Designing a nanobody against a valyl-tRNA synthetase modifier

The target is the valyl-tRNA synthetase modifier of a Straboviridae phage, possibly just one domain of it.

Target sequence: MKYLIALLFVPMISIGTPMEDAINAAKYFCKEDKECIDILAIELDSSYYEGTKDSKNKNKYAALKKKETSLEDLCEKAPDSGICETYKLALMERYIAGITR

Starting nanobody: QVQLQESGGGSVQAGGSLKLSCAASGRTSNIRAMGWFRQAPGQDREFVATILWSGYIKYADSVKGRFTISRDNAKNTGYLQMNSLKPEDTAVYYCAASNFPLYWRLPYVYYWGQGTQVTVSS

Predicted complex (target, then binder):
Amino acid sequence: MKYLIALLFVPMISIGTPMEDAINAAKYFCKEDKECIDILAIELDSSYYEGTKDSKNKNKYAALKKKETSLEDLCEKAPDSGICETYKLALMERYIAGITR
Amino acid sequence: QVQLQESGGGSVQAGGSLKLSCAASGRTSNIRAMGWFRQAPGQDREFVATILWSGYIKYADSVKGRFTISRDNAKNTGYLQMNSLKPEDTAVYYCAASNFPLYWRLPYVYYWGQGTQVTVSS
């Protein structure tokens, strides 16, 4: 619950390029592991880009719900559900940043 | 749930080629990564190759330049083309899949196939 609420405060520090924001978010999970950062940044930036493509949708609530549902099973078998759920929220945050641009 | 079905294993002489297939069925819409591991007798299971739905591809150093991973965009099937096979490539090859993009770091593998034997004779 705490992590969900904290991540939904989306607008705090989005002053770089979308890819820079994705890289910074990836560093939370990956620390200094460059390969990890590269992989997760691509996935996070893809979520942002998807959001920008949906920004012209007249029903943004439906688009947000559809994105949330698409991630429903992301953590189904994750060995560390806490880390996986935090990553799922990061994907949602990037999508929200995109759709609200 | 997701089920993985491997095919294409068998025996070849050194220098030969094999192509492995892995068909995924079930709740496949959330799969983000697919790949291959192998296990030789007396050894730990080791990473071979992965392909992420983002387009990212990674190979183990021991197979780079000889193996090619691919997938069918229309469906849930991955392939491993294995060329210039060596006796040290002999192993049971397992298809693996995950909803999480870091899956090749073993704790994140969600689904395993049953394995298919690849034997490379001198």

The site is mostly helical. Hydrophobic target residues, including I39, L40, L74 and Y87, lie among the acids E35, E43 and D73, beside a loop spanning K77 to P79. Numbering runs sequentially along each chain, without an antibody scheme, and every swap is on the binder. All structures and outcomes here are computed predictions, unverified by experiment.

1. The first candidate is L52->P/K58->E/P101->A. In CDR2, L52 grazes target I39 and E43, and K58 forms a salt bridge with E35; in CDR3, P101 rests against target E43 and Y87. Predicted affinity falls sharply relative to the running best, here the starting design. The model cannot place the variant reliably. Setting an acid opposite E35 is a plausible cause, as is moving prolines, which constrain the backbone.

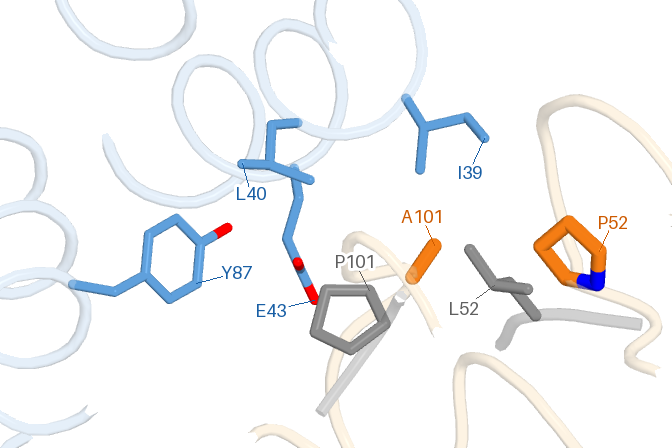
L52->P and P101->A near target I39, L40, E43 and Y87, with old side chains gray, new ones orange and target residues blue. Dashes in these pictures mark polar contacts in a single prediction; the discussion ignores those that don't recur across predictions.

2. In W53->R/L102->W, the outgoing W53 has no steady partner, while L102 nestles against target C36, I39 and L40. The pair is expected to improve binding and becomes the running best. W102 meets target D33 and C36, and R53 just reaches E43, although binder S54 loses its hydrogen bond there. A larger ring may cover more surface, and a positive charge suits the acidic surroundings; either could be responsible.

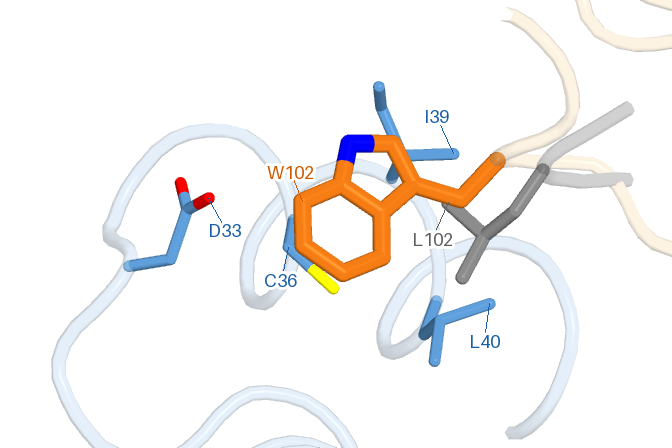
L102->W with target D33, C36, I39 and L40.

3. N99->S/Y110->W alters CDR3, where N99 hydrogen-bonds to the backbone of target L74 and Y110 lies along K77, A78 and P79. Introduce these and the prediction is a steep decline in binding. No dependable arrangement emerges. Serine may be too short for the backbone bond, or tryptophan too bulky for the loop.

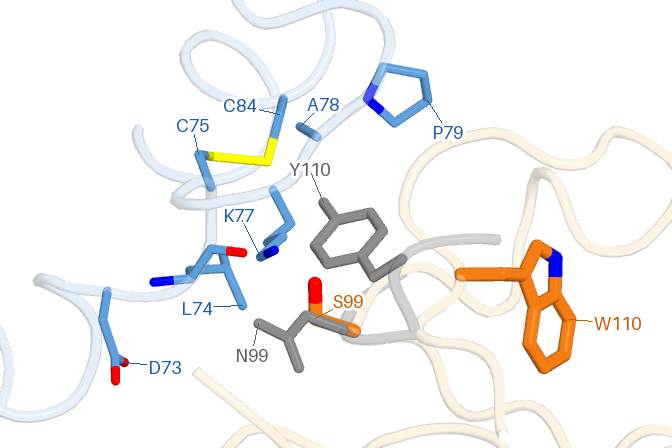
N99->S/Y110->W overlaid on the earlier design's pose, near target L74, K77, A78 and P79.

4. R27->L/Y110->R replaces a CDR1 salt bridge to target D73 and the same ring on the K77 loop. Modelled affinity drops far below the running best, and the variant's placement is uncertain. Leucine cannot pair with an acid, and arginine would bring positive charge near target K77, so both are suspects.

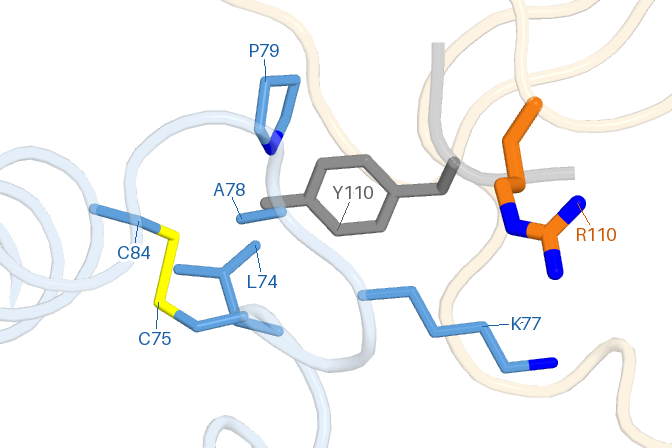
Y110->R with target L74, K77, A78, P79 and C84.

5. Y110->F removes only the hydroxyl from the ring touching target K77, A78 and P79. It is expected to strengthen binding and is carried forward. F110 keeps those neighbours and adds target C84. Without a polar group to accommodate, the ring probably settles further into this largely nonpolar corner.

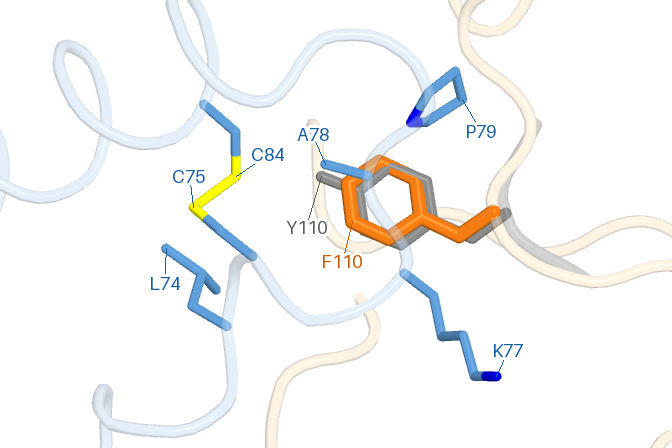
Y110->F with target L74, K77, A78, P79 and C84.

6. Next comes N30->L/S54->I/F100->H. N30 hydrogen-bonds to target D73 and the S70 backbone, S54 skims I42, and F100 leans on Y87. Make these swaps and predicted binding declines severely, with no well-defined complex. Leucine cannot supply the amide's hydrogen bonds and histidine is more polar than phenylalanine, but the individual costs are unknown.

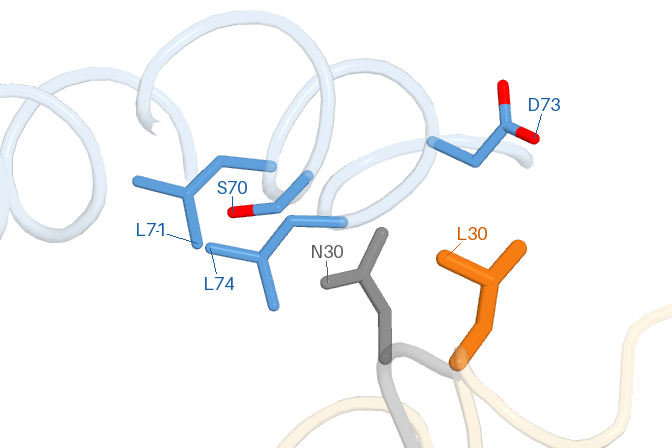
N30->L with target S70, L71, D73 and L74.

7. P107->D changes a CDR3 residue that only brushes target P79. Predicted affinity roughly matches the running best, which stays in place. D107 is equally peripheral. Binder F100 gains target C84, while binder W102 trades E35 and I39 for Y87, shifts that may cancel out.

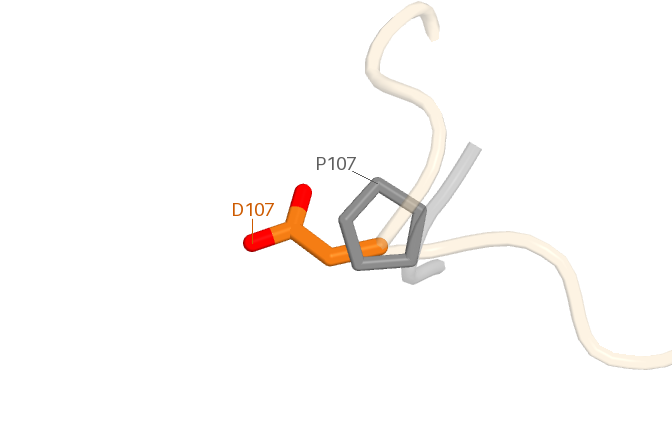
P107->D, with no target residue close enough to draw.

8. N99->H/Y111->L replaces the amide bonded to target L74's backbone and a ring resting on K77. This is expected to weaken binding greatly, and the model finds no convincing fit. Histidine may not reproduce the hydrogen-bond geometry, and leucine offers the lysine chain no flat face.

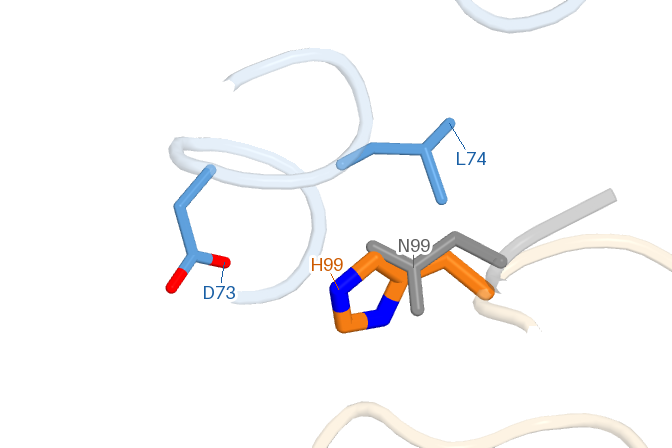
N99->H with target D73 and L74.

9. In R32->V/R53->K/F100->S, both outgoing arginines currently form salt bridges with target E43, and F100 contacts Y87. Introduce the set and the model predicts a large loss of binding, with no settled orientation. Lysine preserves the charge, but valine does not and serine gives up an aromatic surface, so polar and nonpolar contacts probably suffer together.

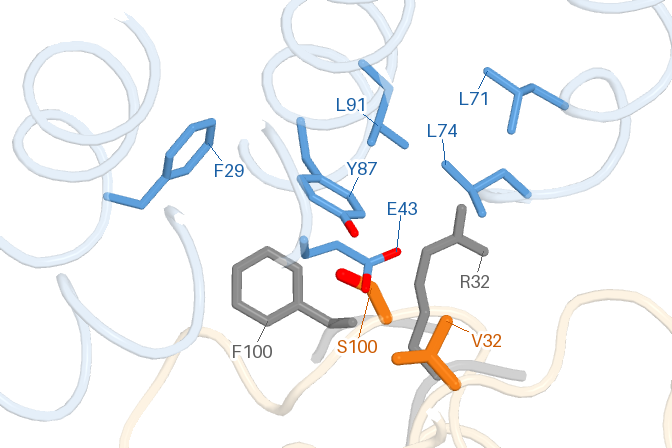
R32->V and F100->S overlaid on the earlier design's pose, near target E43, L74 and Y87.

10. S54->T/L106->K/P107->D works at the rim: S54 lightly touches target I42, L106 has no lasting partner, and P107 grazes P79. Predicted affinity rises, making this the running best. T54 skims target I42 and E43, K106 stays unengaged, and D107 remains marginal. Binder F100 gains target I83 and C84, and W102 moves toward Y87 as in candidate 7. Since P107->D alone is about neutral, the gain probably needs at least one of its companions.

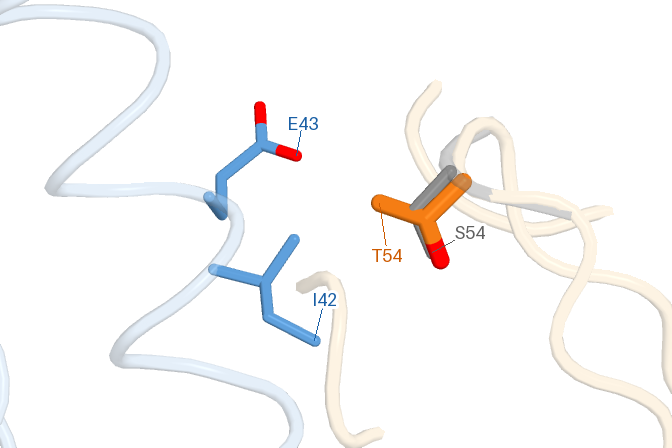
S54->T with target I42 and E43.

11. W102->F/F110->D changes the ring against target C36, L40 and Y87 and the ring spanning K77, A78, P79 and C84. The pair is expected to weaken binding substantially. F102 picks up target C30 but loses Y87, D110 retains only K77, and binder F100 loses C84. Shrinking this hydrophobic coverage likely costs more than an acid beside K77 can repay.

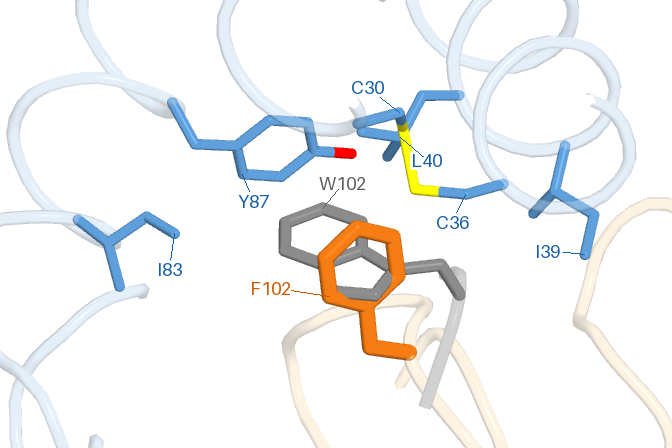
W102->F with target C30, C36, L40 and Y87.

12. Y56->H/Y111->N replaces two tyrosines. Y56 hydrogen-bonds to target E35 and covers I39, while Y111 sits against K77. With these swaps comes a marked decline in predicted binding, and no trustworthy complex. Both replacements are smaller and more polar, so either may fall short of its partners.

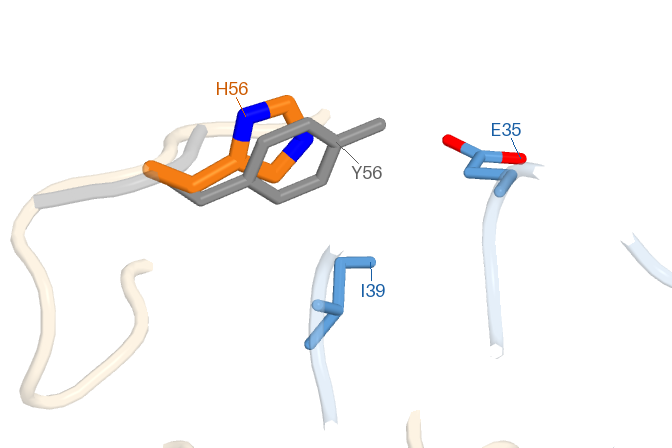
Y56->H overlaid on the earlier design's pose, with target E35 and I39.

13. F110->Y restores the hydroxyl to the ring contacting target K77, A78, P79 and C84. Computed affinity is much lower than for the running best. Y110 keeps the loop contacts but loses C84, mirroring candidate 5 and supporting the idea that this corner prefers an unadorned ring.

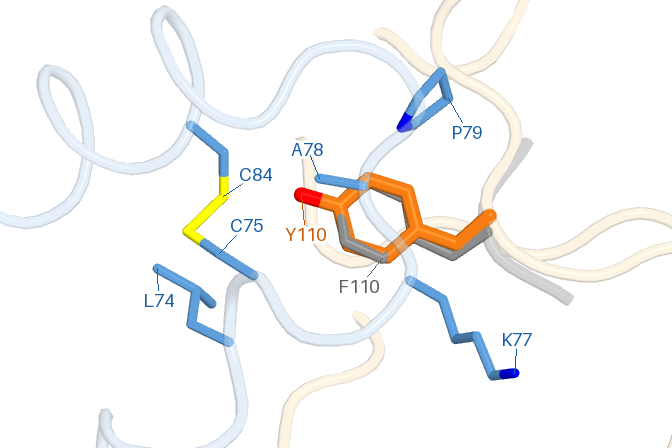
F110->Y with target L74, K77, A78, P79 and C84.

14. R53->I puts a hydrophobic side chain in place of one salt-bridged to target E43. It is expected to weaken binding considerably. I53 hardly reaches E43; binder N30 also loses its hydrogen bonds to target S70 and D73, and W102 loses Y87. This lone swap suggests that the salt bridge helps seat the other loops too.

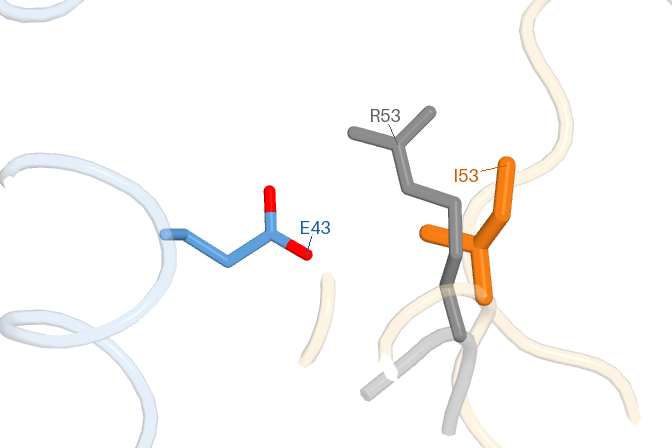
R53->I with target E43.

15. R32->N/Y108->R changes the other arginine paired with target E43 and a tyrosine at the fringe of P79. Introduce both and predicted binding declines. N32 still hydrogen-bonds to E43, R108 grazes target P79, D80 and I83, and binder N30 again loses its hydrogen bonds. A neutral amide may be a weaker partner for E43, though R108 could contribute to the loss.

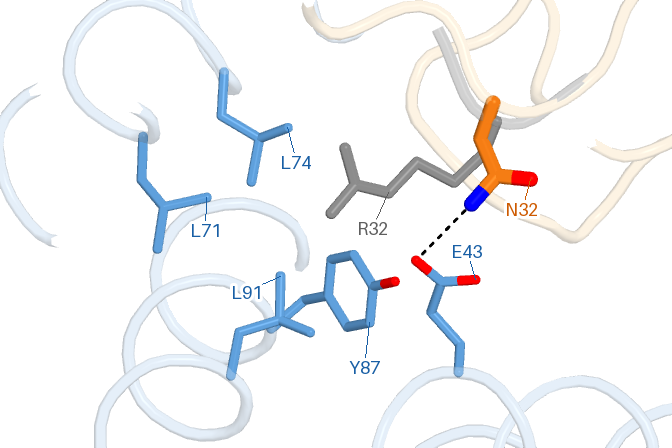
R32->N with target E43, L71, L74 and Y87.

16. Y108->S trims the tyrosine that only just meets target P79. Predicted affinity increases over the running best, and the swap is kept. S108 touches P79 just as lightly and binder F100 loses target I83, so the contacts do not explain the gain.

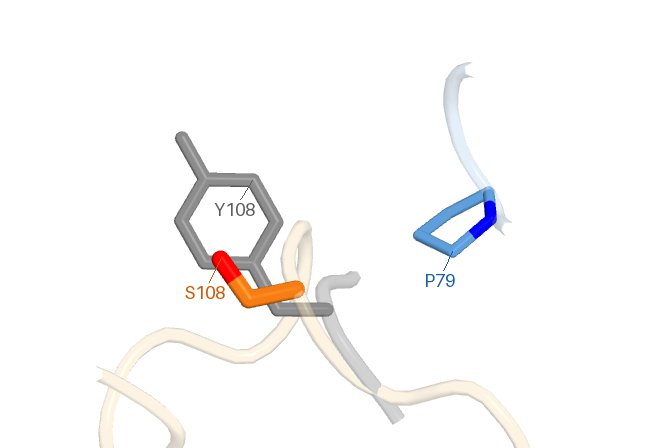
Y108->S with target P79.

The best design overall is candidate 16, carrying W53->R/S54->T/L102->W/L106->K/P107->D/Y108->S/Y110->F. Its interface is confidently modelled, and it is predicted to bind far better than the start.

Final nanobody: QVQLQESGGGSVQAGGSLKLSCAASGRTSNIRAMGWFRQAPGQDREFVATILRTGYIKYADSVKGRFTISRDNAKNTGYLQMNSLKPEDTAVYYCAASNFPWYWRKDSVFYWGQGTQVTVSS

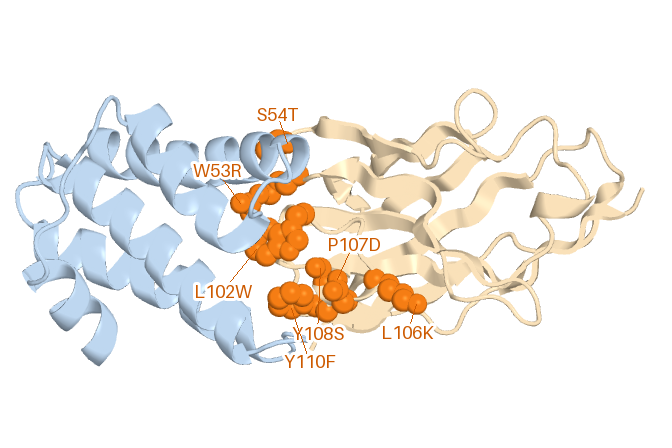
The final complex, with the target pale blue, the binder pale orange and side chains that differ from the start as orange spheres.

The predictions favor a hydrophobic CDR3 core bordered by partners for the target's acids. In the core, binder F100, P101 and W102 gather around target Y87, with W102 also covering F29, C36 and L40, while binder W104 and L52 cover I39. The clearest preferences are phenylalanine at binder 110, against the K77 loop and C84, and arginine at binder 53, facing E43.

Other binder residues look worth keeping, though they are changed only in combination: R32 for target E43, R27 for D73 and E76, K58 and Y56 for E35, the amides N30 and N99 for the backbone of S70 and L74, and Y111 for K77. Binder positions 54 and 106 to 108 accept polar side chains. The predictions argue against a hydroxyl on the ring at 110, removing positive charge opposite the acids, and making the core rings smaller or more polar.